User: The target is a bacterial PhoU domain-containing protein: MKPYIDLPMMADTVQLMLKESLDAFVKEDVAMARKVTKDDQKVDQLLDQIFRELLTYMMQDMRTISRATRVLFISKYLERMADHAVNIAELVIFLVEGKIIRHSKDPQE

The starting nanobody, numbered sequentially along its chain, is: QVQLQESGGGLVQAGGSLRLSCAASGRTDNIIFMGWFRQAPGKEREFVAAVTLALGSTYYADSVKGRFTISRDNAKNTVFLQMNSLKPEDTAVYYCAGLLKDRSGGSRVYEIYWGKGTQVTVSS

Folding the sequences together gives this model.
């Protein structure tokens, strides 16, 4: 079952995103925060791929439903963790960019 | 484009309360954070409070935690800052800010929009 390859890759990506979002917050590093928001695309792609693979297995053999459902829940929890990392990264962008006077000039002028 | 309009500033005695409002108009669907910064004369602009418009999570600067409460309306177009137990040190121009998230060519693009500010003055 291919999800056993994709799920560990998803977990590694999410773990890196969490570490980088917290480091970006502490260091006020907007570039690192923006990287976290980009890496979320990989997590989204892996979740979609896992979901399609699990659906295929369950349609071919109903005996796989319990295991496939468990894998789906794990992948959903990983996606929620990635969402939290993105929220932290977006907060870093807001806090840091909000203090920079050059970026805060009225764009309507 | 997004426009932000603050209201509710004024003169108040120490220990008093004020409620600030910020209304967003224009392209508001993409706003993910709204919040407040303030700037006192001769000081750098500092963060005060923010709220996420999707989940309603709130964040506060340590100097205002427990005294200020940020909230939003159901339409997520207006945020409020309830300021209680005001101190002379809270005197500043308060600016509403919104963080917009957009997608351009598959990438996330972030931009901050600002209101013009509202004066809050706390007398001793």
């Amino acid at each position: 079952m291919k999800p056993y390859i994709d799920l560990p890759m998803m977990a590694d990506t999410v773990q890196l995103m969490l570490k980088e979002s917290l480091d970006a917050f502490v260091k006020e590093d907007v570039a690192m925060a923006r990287k976290v928001t980009k890496d979320d695309q990989k997590v989204d792609q892996l979740l979609d791929q896992i979901f399609r693979e699990l659906l295929t297995y369950m349609m071919q053999d109903m005996r796989t439903i319990s295991r496939a459902t468990r894998v789906l829940f794990i992948s959903k929890y990983l996606e929620r963790m990635a969402d939290h990392a993105v929220n932290i990264a977006e907060l870093v962008i807001f806090l840091v960019e909000g203090k920079i006077i050059r970026h805060s000039k009225d764009p309507q002028e | 484009q997004v426009q932000l309009q603050e209201s509710g500033g004024g003169l108040v005695q120490a220990g008093g309360s004020l409620r600030l409002s910020c209304a967003a108009s224009g392209r508001t669907d993409n706003i993910i954070f709204m919040g407040w910064f303030r700037q006192a004369p001769g000081k750098e602009r500092e963060f005060v409070a923010a709220v996420t418009l999707a989940l309603g999570s709130t964040y506060y600067a340590d100097s205002v935690k427990g005294r200020f409460t940020i909230s939003r309306d159901n339409a997520k177009n207006t945020v409020f800052l309830q300021m209680n137990s005001l101190k002379p040190e809270d005197t500043a121009v308060y600016y509403c800010a919104g963080l917009l998230k957009d997608r351009s060519g598959g990438s996330r693009v972030y931009e901050i929009y600002w209101g013009k500010g509202t004066q809050v003055t706390v007398s001793s």

Reply: The structures and outcomes discussed here are computed predictions, plausible but not verified by measurement.

User: Would R108N with Y110N in the binder be a gain or a loss for binding to the target?

Reply: A large predicted loss. In the starting binder's CDR3, R108 forms a salt bridge with target D40 and a hydrogen bond to the backbone of T37. Binder Y110 lies against target T37, E90 and I93, and hydrogen-bonds to E90. Two short asparagines probably cannot span those distances, and the candidate has no reliable placement on the target.

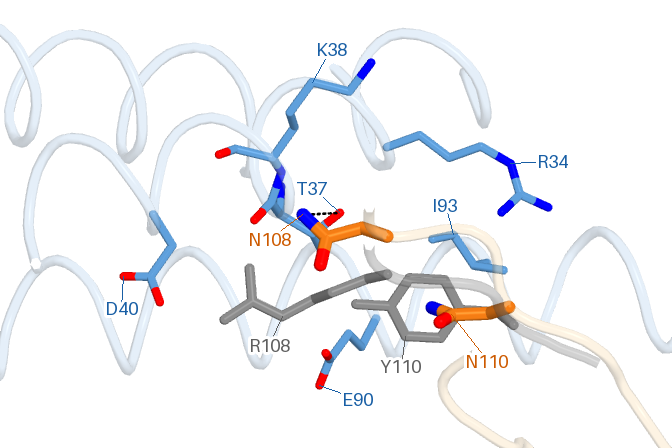
R108N and Y110N near target T37, D40, E90 and I93, with old side chains gray, new ones orange and target residues blue. Here and below, any dashes link polar atoms that lie close in one sampled model; some don't hold up in repeat predictions, and the text doesn't count them.

User: Is L99R with R108N expected to increase the binder's affinity for the target?

Reply: No; a large decrease is expected, with no clear binding arrangement. Binder L99 in CDR3 rests on target E90 and F94. Arginine may be too long and polar beside that aromatic ring, but R108N also removes the charge that pairs with target D40, so either could be responsible.

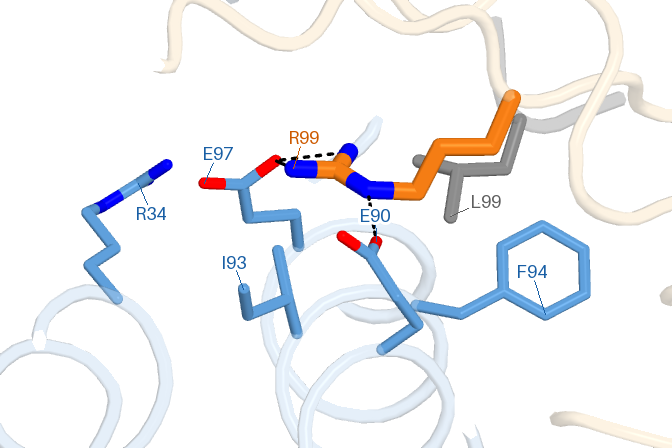
L99R beside target E90, I93, F94 and E97.

User: Would you keep the variant with F33W and R108F, or drop it?

Reply: Keep it; predicted binding improves, making this the best design so far. In CDR1, W33 meets target E90, L91 and F94 as phenylalanine does, and its larger ring may cover them more fully. Binder F108 gives up arginine's salt bridge and hydrogen bond without finding a stable partner, so those bonds appear dispensable here. Binder Y59 gains contact with target F25 and L95, while binder Y110 loses target T37. Both replacements carry forward, their contributions unseparated.

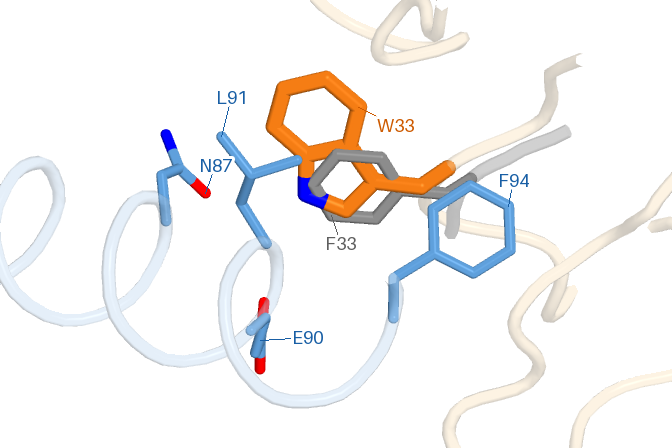
F33W beside target N87, E90, L91 and F94.

User: Adding L99I would impair recognition of the target. True?

Reply: True, predicted recognition is severely impaired. Leucine sits against target E90 and F94, whereas the isoleucine candidate finds no dependable position. The two side chains match in size and are both hydrophobic, so shape is the likely issue: isoleucine branches closer to the backbone.

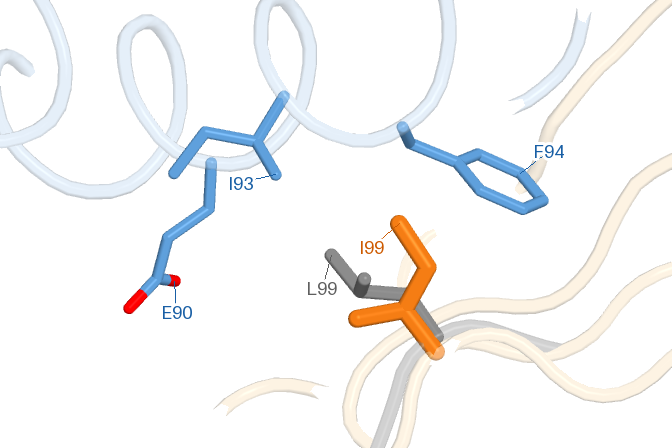
L99I overlaid on the earlier design's pose, near target E90, I93 and F94.

User: Would Y110L with Y113K be a gain or a loss for binding?

Reply: A heavy loss is predicted, and the docking becomes uncertain. Leucine cannot supply binder Y110's hydrogen bond to target E90 or its flat ring against E90 and I93. Lysine puts a charge where binder Y113, also in CDR3, touches target P107. Losing either tyrosine could matter.

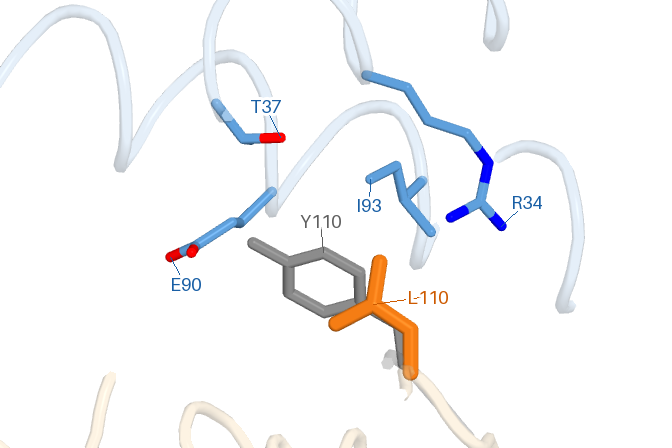
Y110L overlaid on the earlier design's pose, near target T37, E90 and I93.

User: Is A50S expected to increase affinity?

Reply: No; a steep decrease is expected. Binder A50 in CDR2 touches target F94, and with serine no convincing complex emerges. Serine adds only a hydroxyl, but burying that polar group against a hydrophobic ring is probably costly.

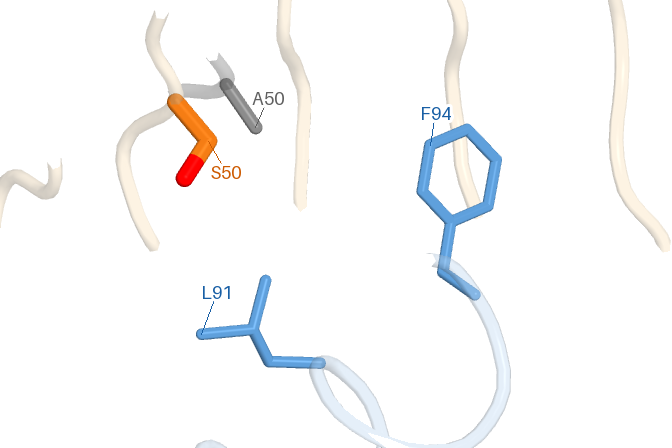
A50S beside target L91 and F94.

User: Would you keep or drop the candidate with A97I and L99E?

Reply: Drop it; modelled binding suffers badly, leaving no trustworthy placement. Both original CDR3 residues contact target F94, and L99 also meets target E90. Glutamate would put a negative charge beside a hydrophobic ring and another acid, a plausible mismatch, though isoleucine may fit poorly too.

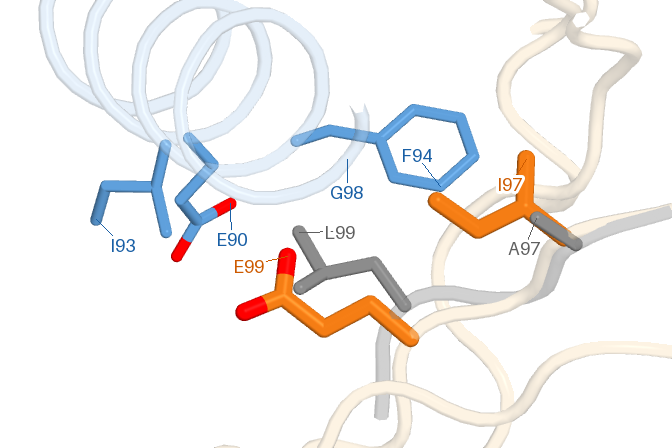
A97I and L99E overlaid on the earlier design's pose, near target E90, F94 and G98.

User: A97K with Y110D would impair recognition. True?

Reply: True, recognition is predicted to be far poorer, and the binder's position is unresolved. Lysine brings a long, charged chain to alanine's spot against target F94. Aspartate removes the tyrosine ring and may repel target E90, to which the tyrosine hydrogen-bonds.

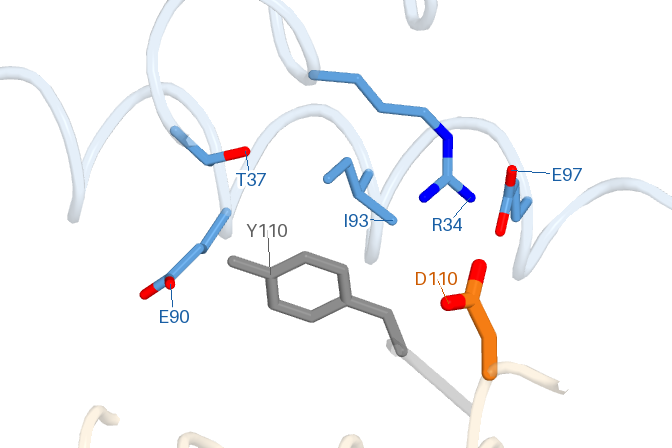
Y110D overlaid on the earlier design's pose, near target T37, E90 and I93.

User: Would L99F with I112E be a gain or a loss?

Reply: A large loss in computed binding, with no settled arrangement. Binder I112 in CDR3 lies against target F94 and E97, so glutamate trades hydrophobic contact for possible repulsion by E97. Phenylalanine may also crowd the space that binder L99 occupies beside target E90 and F94.

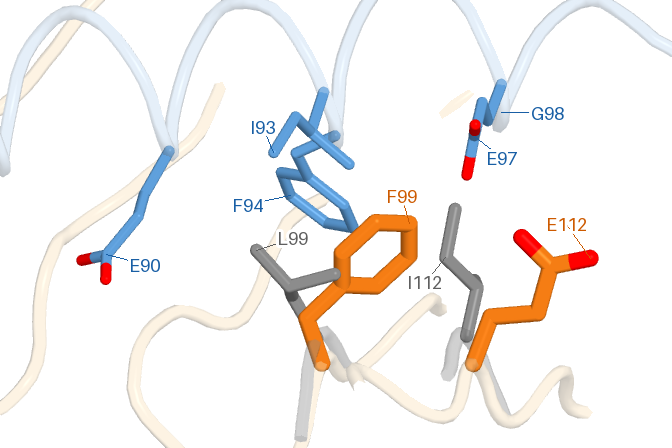
L99F and I112E overlaid on the earlier design's pose, near target E90, F94 and E97.

User: Is L99P with I112T expected to raise affinity?

Reply: No; a sharp fall is expected. Both original side chains help cover target F94, and this candidate cannot be placed with confidence. Proline may distort the CDR3 backbone, while threonine offers less hydrophobic surface than isoleucine.

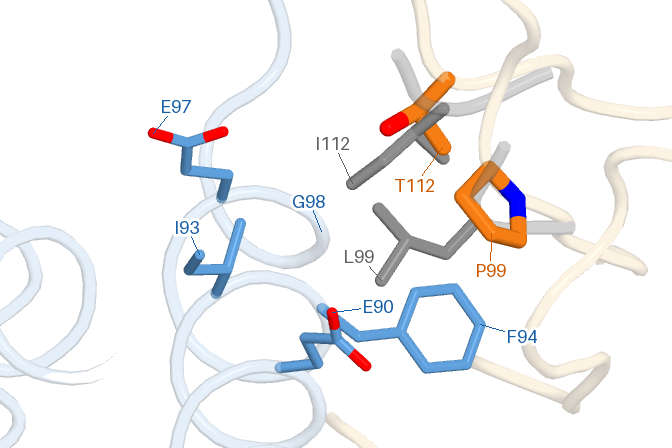
L99P and I112T overlaid on the earlier design's pose, near target E90, F94 and E97.

User: Would you keep A97M on its own, or drop it?

Reply: Drop it; predicted binding is much weaker. Methionine retains alanine's contact with target F94 and also reaches G98, but the binder shifts and its I112 loses contact with target F94. The longer side chain seems to gain its new contact at the expense of the surrounding fit.

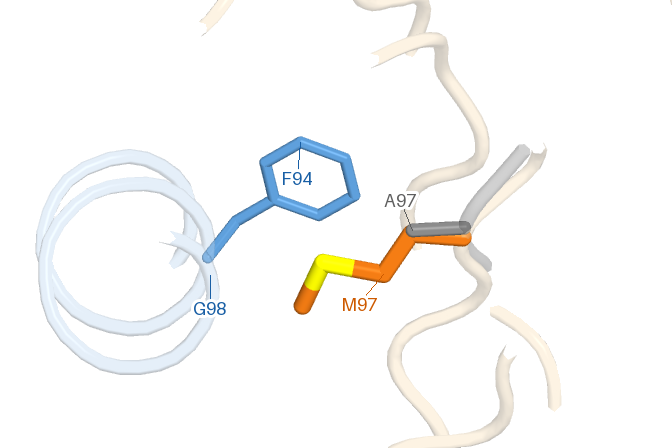
A97M beside target F94 and G98.

User: I31L with W33F would impair recognition. True?

Reply: True, modelled recognition declines. Binder position 31 in CDR1 has no consistent target contact with either side chain. Restored F33 still meets target E90, L91 and F94, but binder Y59 loses target F25 and L95, and binder L99 loses target E90. Those Y59 contacts come and go with W33, suggesting that tryptophan helps seat the binder, although an effect of I31L cannot be excluded.

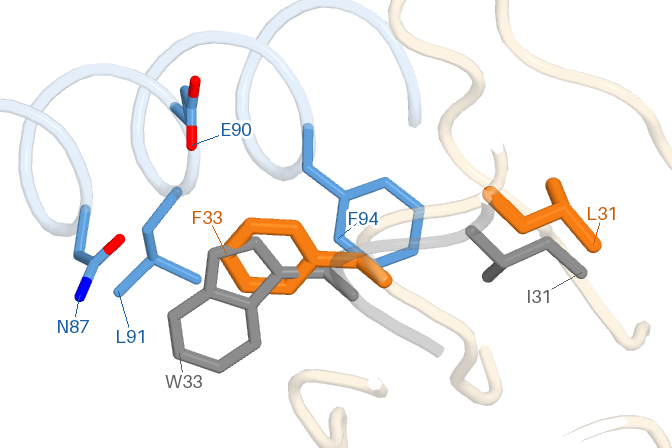
I31L and W33F, shown with target N87, E90, L91 and F94.

User: Would I32V be a gain or a loss for binding?

Reply: A predicted gain, so it joins F33W and R108F in the best design so far. This CDR1 residue touches target E90 before and after. The binder shifts, and its Y110 regains contact with target T37. Trimming one carbon may let the neighbouring loops settle more comfortably against the target's helices.

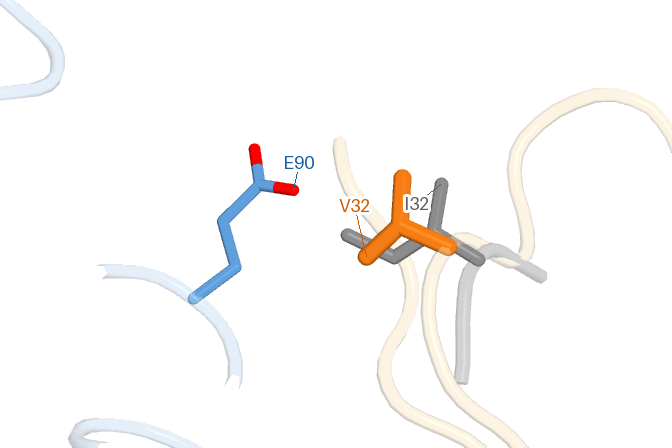
I32V beside target E90.

User: Is L55F with K101R expected to increase affinity?

Reply: Yes, an increase is expected, and both enter the best design so far. In CDR2, L55 only grazes target N87, whereas F55 lies across D83, H84 and N87. Binder W33 and T52 also gain contact with target N87, including a hydrogen bond from T52. In CDR3, R101 preserves lysine's salt bridge to target E90. The broader contact around N87 is a plausible explanation, but neither replacement is tested alone.

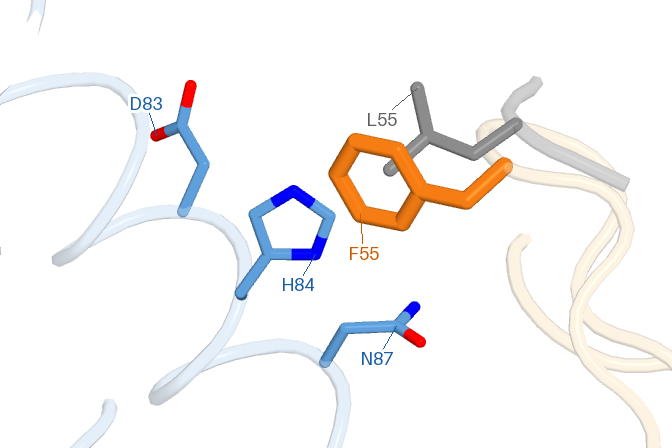
L55F beside target D83, H84 and N87.

User: Would you keep or drop A97F with I112T?

Reply: Either way; predicted binding hardly moves, so the best design so far retains A97 and I112. Binder F97 keeps alanine's contact with target F94 and adds E97 and G98, while binder T112 keeps target E97 but loses F94. Binder F47 and L99 gain target F94 and I93, respectively, and binder R103 forms a salt bridge with target D44. The new ring may make up for the smaller threonine, which suggests that size alone does not explain A97M. The added contacts bring no clear overall benefit.

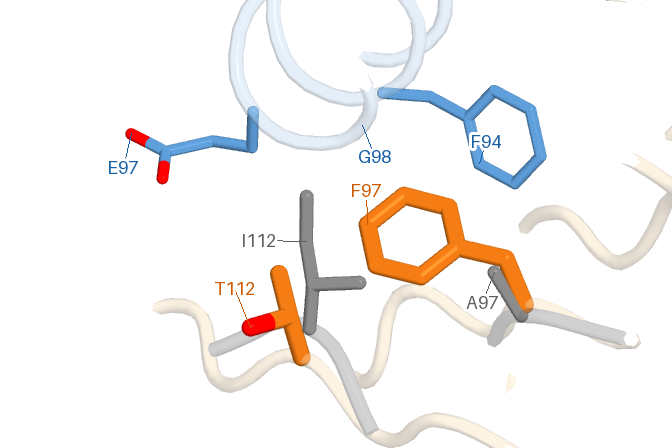
A97F and I112T beside target F94, E97 and G98.

User: F55W with R101F would impair recognition. True?

Reply: True, severe impairment is predicted, with no well-defined complex. Phenylalanine cannot replace binder R101's salt bridge to target E90. Tryptophan may also be too bulky where binder F55 meets target D83, H84 and N87.

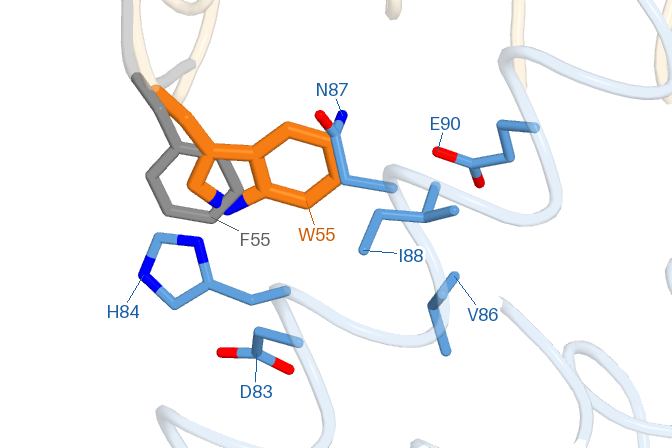
F55W overlaid on the earlier design's pose, near target D83, H84 and N87.

User: Would M34L with R101N be a gain or a loss?

Reply: A major predicted loss, again without a reliable placement. Binder M34 in CDR1 only brushes target F94, though replacing it could disturb the nanobody's own packing. Short, neutral asparagine gives up the salt bridge to target E90. Both candidates lacking that positive charge fare badly, but each carries a second replacement.

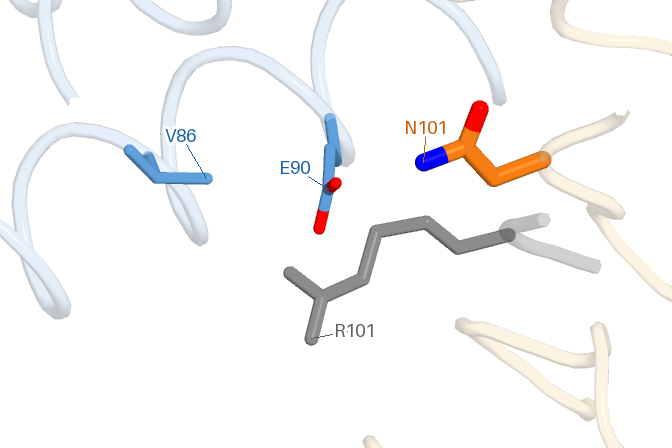
R101N beside target V86 and E90.

User: Which design is best overall?

Reply: The one carrying I32V, F33W, L55F, K101R and R108F, which has a confidently modelled interface and is predicted to bind far better than the start: QVQLQESGGGLVQAGGSLRLSCAASGRTDNIVWMGWFRQAPGKEREFVAAVTLAFGSTYYADSVKGRFTISRDNAKNTVFLQMNSLKPEDTAVYYCAGLLRDRSGGSFVYEIYWGKGTQVTVSS

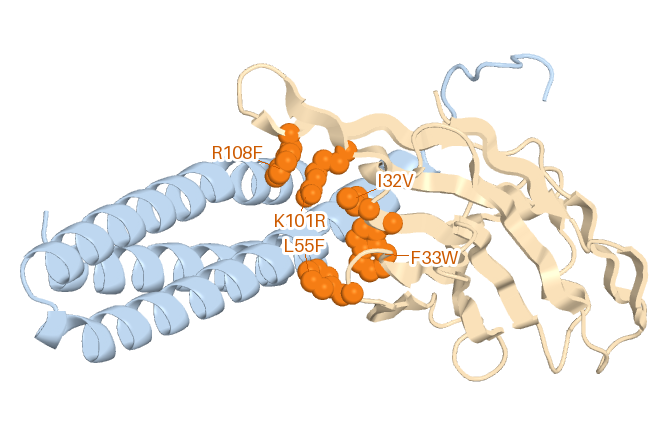
The whole final complex, with the target pale blue, the binder pale orange and side chains that differ from the start as orange spheres.

User: What does this target want from a binder?

Reply: The predictions favor a closely fitted hydrophobic surround for target F94, built from binder W33, F37, A50, A97, L99 and I112. Single replacements support alanine over serine at 50, leucine over isoleucine at 99, and alanine over methionine at 97, although phenylalanine at 97 is tolerated alongside T112.

At target E90, they favor a positive partner at binder 101, a hydrogen-bonding tyrosine at 110 and a compact valine at 32. Around target N87, the preferred combination is binder F55, T52 and W33, whose contacts in the final model include a hydrogen bond from W33 to the N87 backbone. Binder Y59 covers the hydrophobic target residues F25, L91 and L95. Binder 108 need not be charged, and F108 ends up against target T37. The preferences at binder 33, 55, 101, 108 and 110 rest on paired replacements and are less certain.

The predictions argue against putting charged groups beside target F94, adding acids near target E90 or E97, or removing the binder's polar partners for E90. Above all, they favor preserving the fit around F94, where even an added hydroxyl or a moved branch is costly.